Researcher: The binder covers a patch of strands and flanking loops on SsgA, a Streptomyces sporulation and cell division protein.

The target sequence is MSPVIEVHARARLITDGPLTRPVPVDLRYDAADDPRTVHITLPDGTDWAFGRDLLERGLRTPIERGAVRVWPCGRTQLIVELHSTDGVEVFQFEIRTLIRFLARTRAQAPATAAPPEGTAEKPPSRTTPRTDRGAQPAHG

The starting minibinder, 67 residues long, is QRALRDLGLALLYLQAFRDFLRENAGDDSPEARAARSWYRDRMERMYKSFPPEYRRRFDRVFAEILA

Here is the predicted structure of the unmutated complex.
Amino acid sequence: MSPVIEVHARARLITDGPLTRPVPVDLRYDAADDPRTVHITLPDGTDWAFGRDLLERGLRTPIERGAVRVWPCGRTQLIVELHSTDGVEVFQFEIRTLIRFLARTRAQAPATAAPPEGTAEKPPSRTTPRTDRGAQPAHG
Amino acid sequence: QRALRDLGLALLYLQAFRDFLRENAGDDSPEARAARSWYRDRMERMYKSFPPEYRRRFDRVFAEILA
């Protein structure tokens, strides 16, 4: 049973005030659930799931799939743009944090699970928790 | 507010583009050409979304990167 990889990263959010604001985000990978998928969980509990290969390729060259754009910047940073109907959130990560996270995921990914021919990147998905002010709880 | 965020993001794109061009100078592979086009297209799209008062500042920075 492969353990869940979880890294508590410090990212910088681009805002309309000071240039950036530090925010904690969680990077997660669970090979037992889906070896092709990584998760970024934002401070408000919003979870973004997308292809691990999207992050891996984005370390070296800009890449875009659906609502997610990833591109290296300034030799030490990785920019992740998360586009939703609510707007755009743009985060700067220390690139070596992403490199180390992905290296751990590669160590746990099954080597025998080669992708079939024509394997496309998993489309990104976004899940907003019920802690959002607009979400209604179960009966209450 | 959005204009300040968009300017900050545009400066990051410009920095990333300059770094990419320097680190990949002379690379004419299809991958390198696609990446250069990607950066250029994104910067142009952001430029078109700028309020007019910000475009003059962006033009100056953009010209400096291409010099």

What does that surface offer?

Modeller: Target Trp71 lies on a strand, with nonpolar Ile14, Pro62 and Val90 and charged Glu64, Arg69, Arg75 and Glu81 around it. The binder covers them with helices 1 and 2. Every structure and outcome here is computed, and none is measured in an assay.

Researcher: What happens with binder mutations Gln1→Arg + Leu12→Thr + Ala16→Met?

Modeller: The design ranks far worse than the start, our reference. Originally, loop residue Gln1 touches target Asp16, while on helix 1, Leu12 meets target Ile14, Trp71 and Gln92, and Ala16 meets target Trp71 and Cys73. No reliable pose emerges. Threonine may fill too little space and methionine too much, but their effects aren't separable.

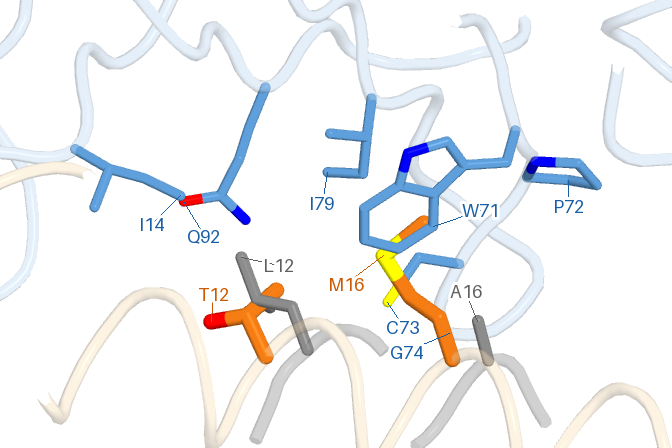
Ala16→Met and Leu12→Thr are overlaid on the reference pose, with old side chains gray, new ones orange and target residues, including Ile14, Trp71 and Cys73, blue. Only one of the repeated predictions is pictured each time, with dashes for its possible hydrogen bonds; the text follows the consensus of the predictions, so the two can differ.

Researcher: And Tyr13→Asp?

Modeller: Predicted binding is weaker. Tyr13, on helix 1, lies against target Trp71 and hydrogen-bonds to target Glu81. Aspartate's placement is uncertain, but it removes the ring and could bring a negative charge near that glutamate.

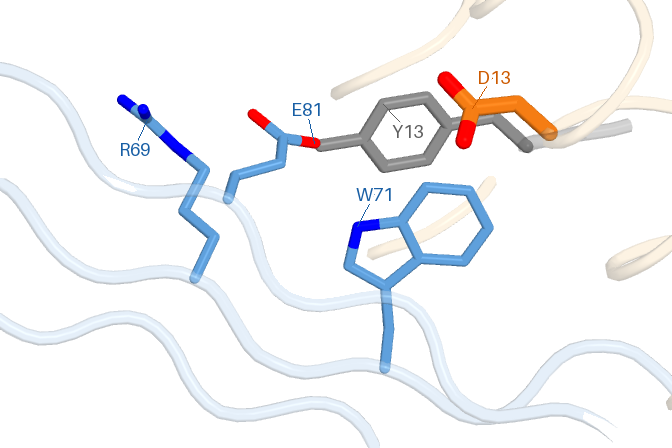
Tyr13→Asp is shown with target Arg69, Trp71 and Glu81.

Researcher: What about Arg42→Met, on helix 2?

Modeller: It ranks worse. Arg42 forms a salt bridge with target Glu64, although it also sits near the positive target Arg69. The methionine design has no dependable pose; losing the attraction may cost more than relieving the repulsion gains.

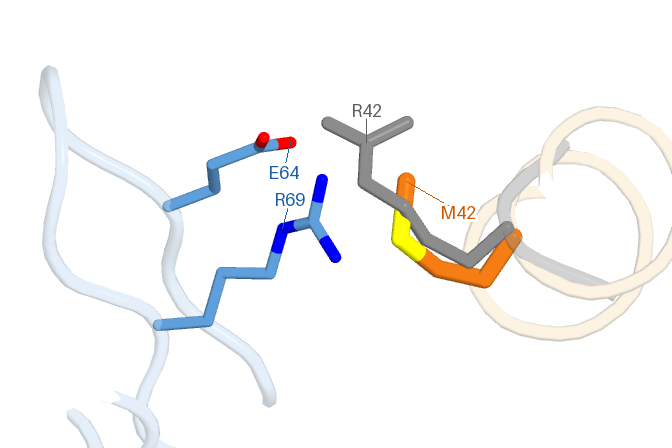
Arg42→Met appears beside target Glu64 and Arg69.

Researcher: How does Leu12→Asn fare?

Modeller: It is predicted to be very damaging, and the binder can't be placed reliably. This isolates position 12. A polar amide probably can't replace leucine's hydrophobic packing against target Ile14 and Trp71.

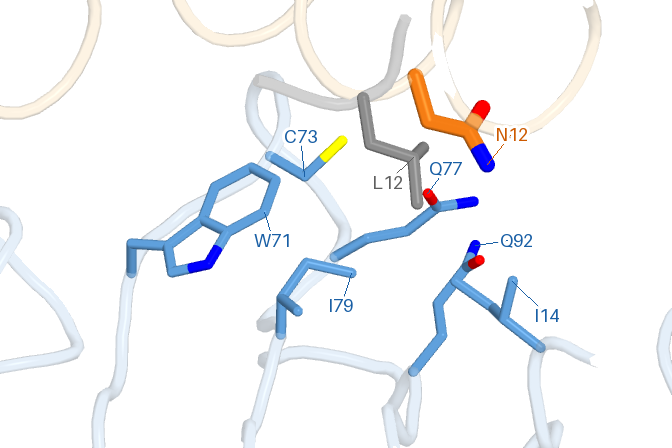
Leu12→Asn is drawn among target Ile14, Trp71, Ile79 and Gln92.

Researcher: Take Leu12→Lys + Asp19→Ser + Glu23→Ile.

Modeller: Predicted binding is greatly reduced, with no settled pose. Along the reference's helix 1, Asp19 hydrogen-bonds to the backbone of target Gly74, and Glu23 forms a salt bridge with target Arg75. Isoleucine can't keep that bridge, and lysine puts a charge in Leu12's largely nonpolar setting. Either could contribute.

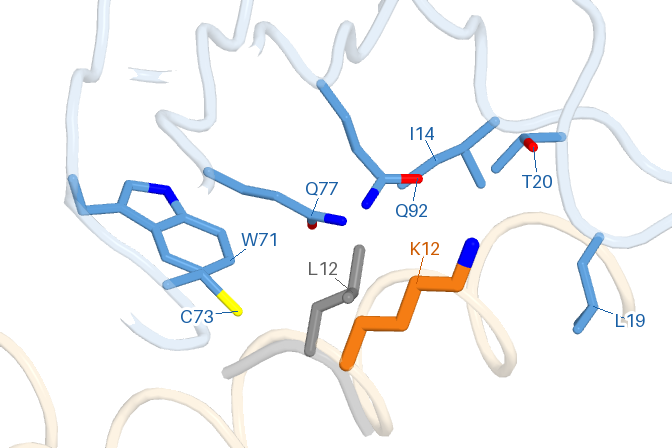
Leu12→Lys is overlaid on the reference pose near target Ile14, Trp71 and Gln92.

Researcher: What does Leu9→Ala do?

Modeller: The design ranks worse. Leu9, on helix 1, rests against target Trp71 and Val90. The new arrangement is uncertain, but a methyl group is probably too short to cover both.

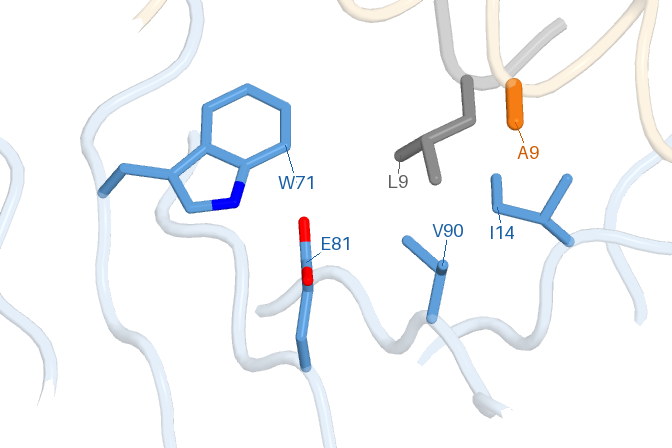
Leu9→Ala is shown with target Ile14, Trp71, Glu81 and Val90.

Researcher: And Asp19→Ser alone?

Modeller: Predicted binding is greatly improved, and this becomes the reference. Aspartate's hydrogen bond to target Gly74 gives way to a glancing touch from serine. Elsewhere, binder Leu12 gains packing against target Ile79, while binder Gln1 leaves target Asp16 and binder Arg5 loses its hydrogen bond to the backbone of target Val88. A small, neutral residue may let the helix settle better, though the contacts don't fully explain so large a gain. The earlier loss with Ser19 therefore probably comes from its companion mutations.

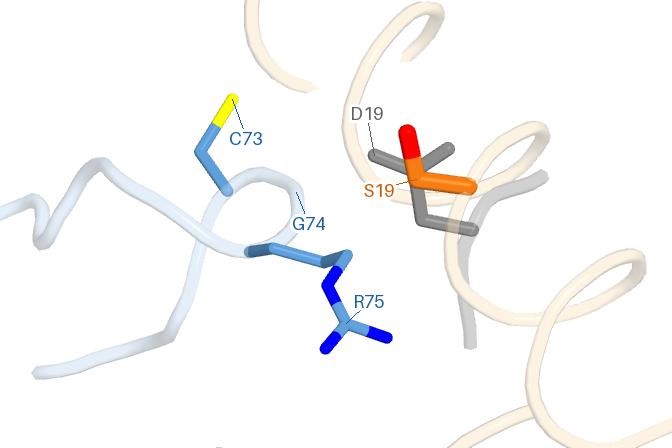
Asp19→Ser appears beside target Cys73, Gly74 and Arg75.

Researcher: With Ser19 carried forward, what about Tyr13→Phe?

Modeller: It ranks worse. The ring still meets target Trp71, but without the hydroxyl it can't hydrogen-bond to target Glu81. Binder Arg42 picks up a salt bridge with that glutamate, and binder Leu12 loses contact with the tryptophan. Together with the aspartate result, this suggests that both ring and hydroxyl matter.

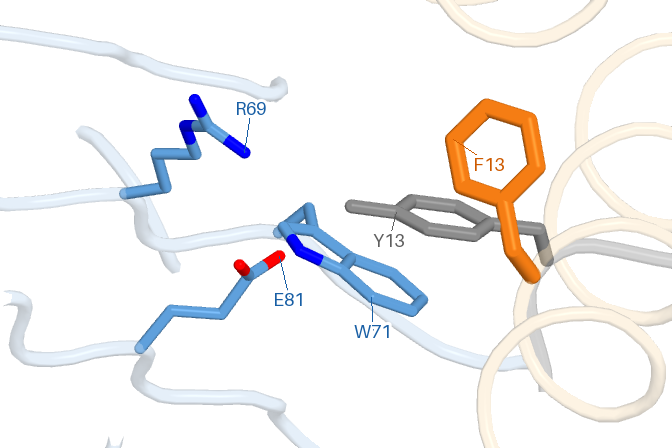
Tyr13→Phe is drawn with target Arg69, Trp71 and Glu81.

Researcher: How about Ala16→Leu?

Modeller: Predicted binding is much weaker. Alanine sits against target Trp71 and Cys73, and leucine yields no trustworthy pose. The helix probably passes too close to the target here to admit a larger side chain, even a hydrophobic one.

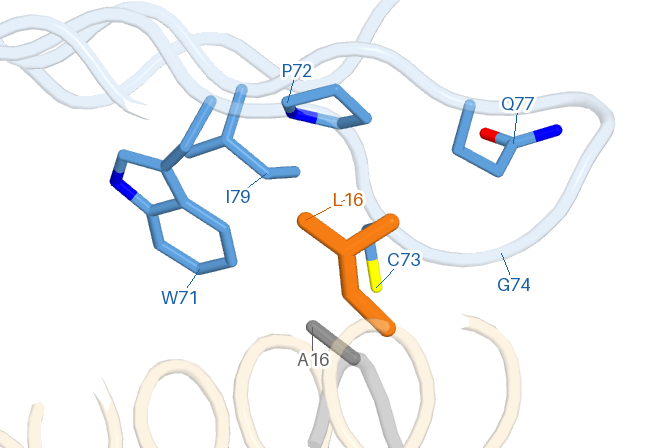
Ala16→Leu is overlaid on the reference pose by target Trp71, Pro72 and Cys73.

Researcher: Consider Tyr13→Phe + Glu23→Phe + Arg42→Asn.

Modeller: Predicted binding is reduced. Phe13 again keeps target Trp71 but forfeits the bond to target Glu81. Phe23 lies against target Arg75, as glutamate does in the reference, and Asn42 replaces a like-charge approach to target Arg69 with a hydrogen bond. Binder Arg5 regains its bond to target Val88, but binder Leu12 and Gln15 lose target Ile79 and Cys73, respectively. Phe13 is unfavorable alone, so the other mutations are hard to judge.

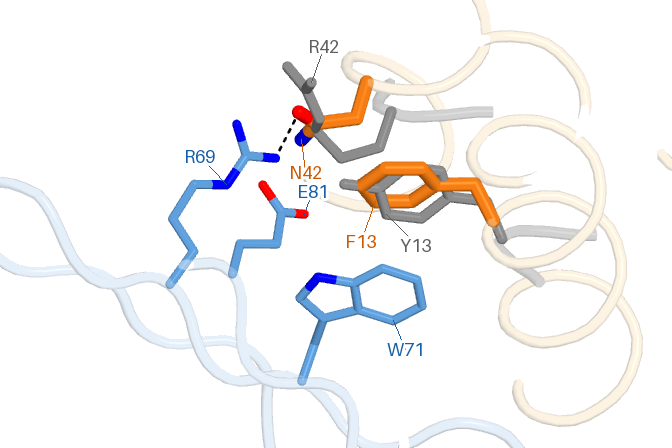
Tyr13→Phe and Arg42→Asn are shown with target Arg69, Trp71 and Glu81.

Researcher: And Arg5→Lys + Ala16→Arg + Arg42→Leu?

Modeller: That design ranks far worse and can't be positioned with confidence. In the reference, Arg5 on helix 1 touches target Thr15, and Arg42 sits near target Arg69. Crowding from arginine in Ala16's place against target Trp71 would fit the Ala16→Leu result, though it isn't isolated here.

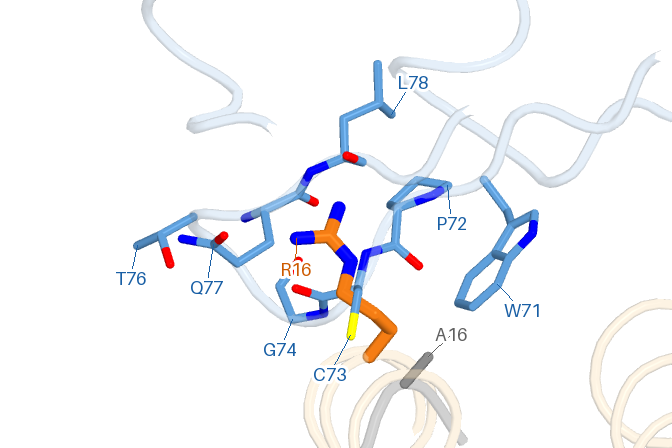
Ala16→Arg is overlaid on the reference pose near target Trp71, Cys73 and Gly74.

Researcher: What comes of Leu9→Phe + Ser19→Pro + Ala35→Val?

Modeller: The combination is predicted to be highly damaging. In the reference, Leu9 contacts target Trp71, Glu81 and Val90, Ser19 grazes target Gly74, and Ala35 on helix 2 meets target Pro62. Proline may distort helix 1, and the larger side chains may crowd the interface, but there is no reliable pose to distinguish these causes.

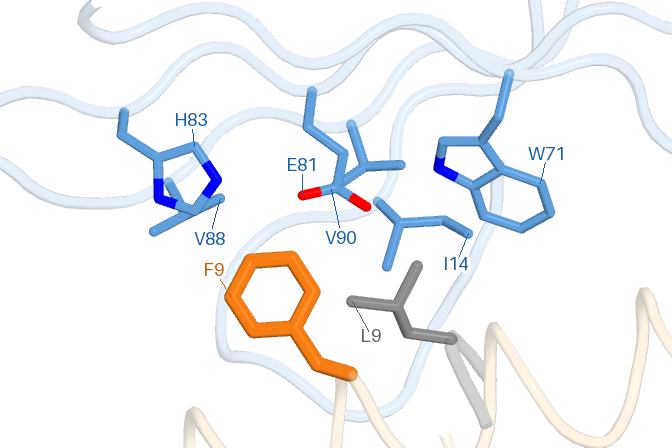
Leu9→Phe appears among target Trp71, Glu81, Val88 and Val90.

Researcher: What about Gly8→Trp + Glu23→Gln + Trp38→Tyr?

Modeller: Predicted binding is far weaker, with no clear docking arrangement. Gly8, on helix 1, skims target Ile14 and Pro18, where tryptophan may not fit. Glutamine removes a negative charge beside target Arg75. Trp38, on helix 2, lies against target Pro62, Arg69 and Trp71 and hydrogen-bonds to target Glu64, which tyrosine might not reproduce. No single mutation can be blamed.

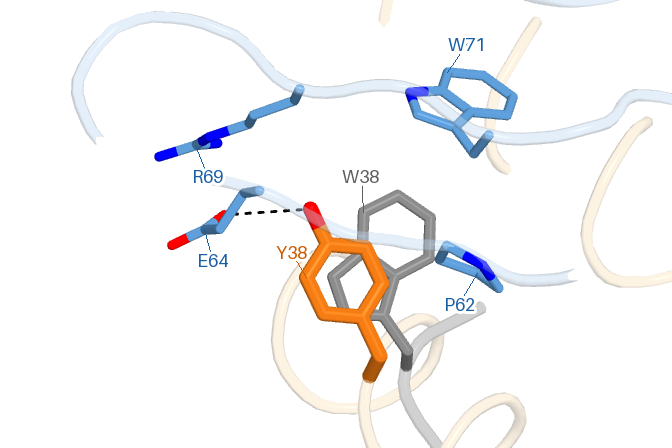
Trp38→Tyr is drawn with target Pro62, Glu64, Arg69 and Trp71.

Researcher: And Arg2→Gln + Leu4→Glu + Trp38→Phe?

Modeller: This ranks better and becomes the reference, with all three carried forward. Early in helix 1, position 2 has no lasting target contact either way, and Leu4's packing against target Pro18 becomes a light brush of Glu4 along target Asp16, Gly17 and Pro18. Phe38 keeps target Pro62 and Trp71 but gives up target Arg69 and Glu64. Meanwhile binder Arg42 gains a salt bridge to that glutamate, binder Tyr13 a hydrogen bond to target Trp71, and binder Arg5 packing against target Ile14. The smaller ring may let its neighbors adjust, but the credit belongs to the set.

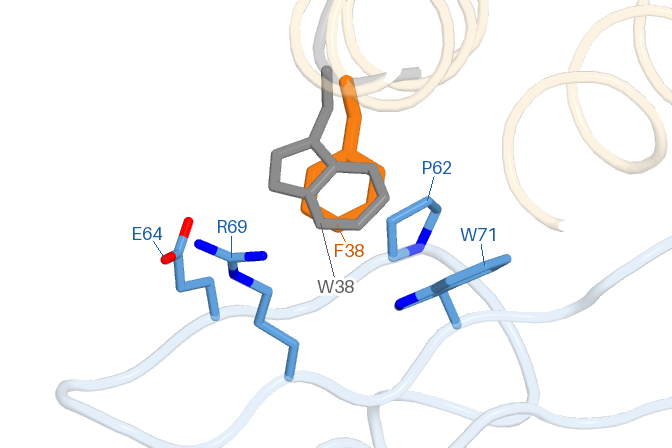
Trp38→Phe is drawn with target Pro62, Glu64, Arg69 and Trp71.

Researcher: How does Arg5→Gln + Leu9→Phe + Tyr13→Lys compare?

Modeller: It ranks far worse, and its pose is unresolved. The reference's Arg5 lies along target Ile14, Thr15 and Val88, Leu9 covers target Trp71 and Val90, and Tyr13 hydrogen-bonds to target Arg69, Trp71 and Glu81. Changing these successive helical turns together probably disrupts both packing and polar bonds.

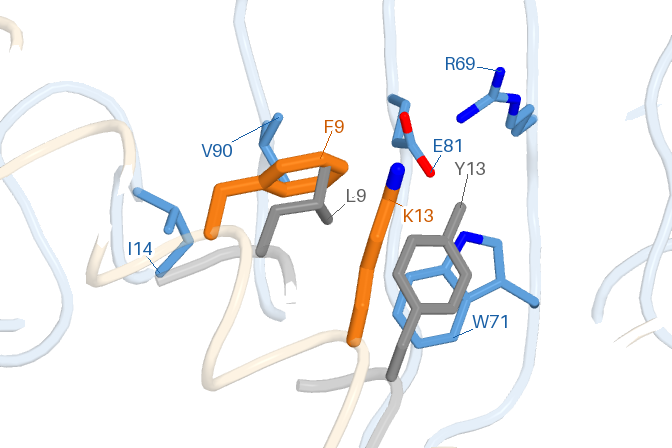
Leu9→Phe and Tyr13→Lys are overlaid on the reference pose by target Arg69, Trp71, Glu81 and Val90.

Researcher: And Ala35→Met?

Modeller: Predicted binding is sharply reduced. Methionine touches target Pro62 as alanine does, but binder Arg5 loses target Ile14 and binder Leu12 loses target Ile79. Extra bulk on helix 2 may shift helix 1, though these changes only partly explain the drop.

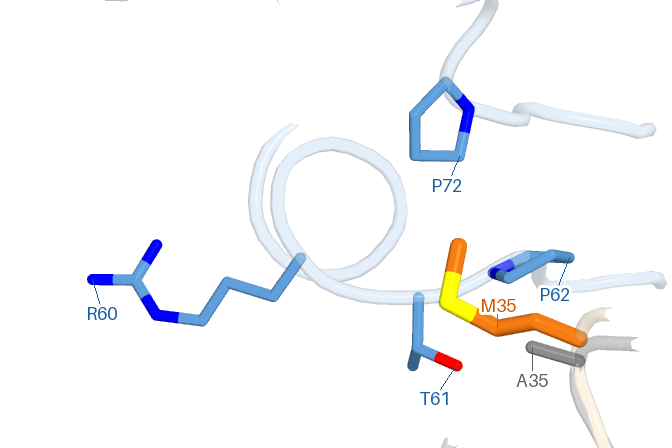
Ala35→Met appears with target Arg60, Thr61, Pro62 and Pro72.

Researcher: Which design ranks best overall?

Modeller: The one carrying Arg2→Gln + Leu4→Glu + Asp19→Ser + Trp38→Phe. It ranks far better than the start, and its interface is predicted with confidence.

Its sequence is QQAERDLGLALLYLQAFRSFLRENAGDDSPEARAARSFYRDRMERMYKSFPPEYRRRFDRVFAEILA

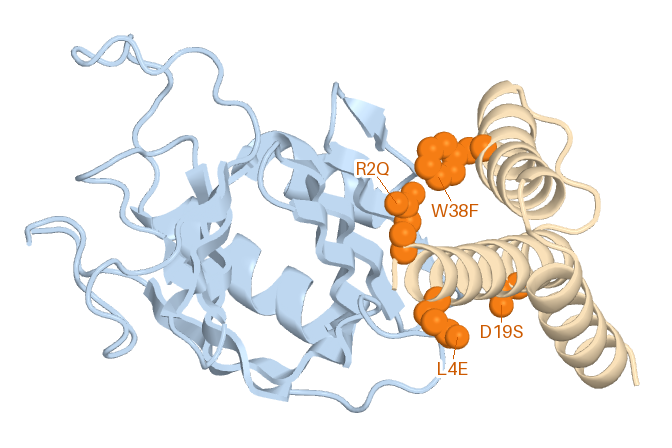
The whole final complex shows the target in pale blue and the binder in pale orange, with side chains that differ from the start as orange spheres.

Researcher: So what does this target want from a binder?

Modeller: The predictions favor nonpolar packing around target Trp71. On helix 1, that means leucines at 9 and 12, a small alanine at 16, and tyrosine at 13, whose hydroxyl reaches target Glu81. Serine is preferred to aspartate at 19. On helix 2, they favor a small Ala35 against target Pro62 and accept phenylalanine at 38; binder Tyr39, never varied, also meets target Pro62 and Trp71. Around this core, binder Glu23 and Arg42 pair with target Arg75 and Glu64.

They disfavor polar residues at binder position 12, shortening Leu9, stripping Tyr13 of its ring or hydroxyl, replacing Arg42 with methionine, and adding bulk at 16 or 35.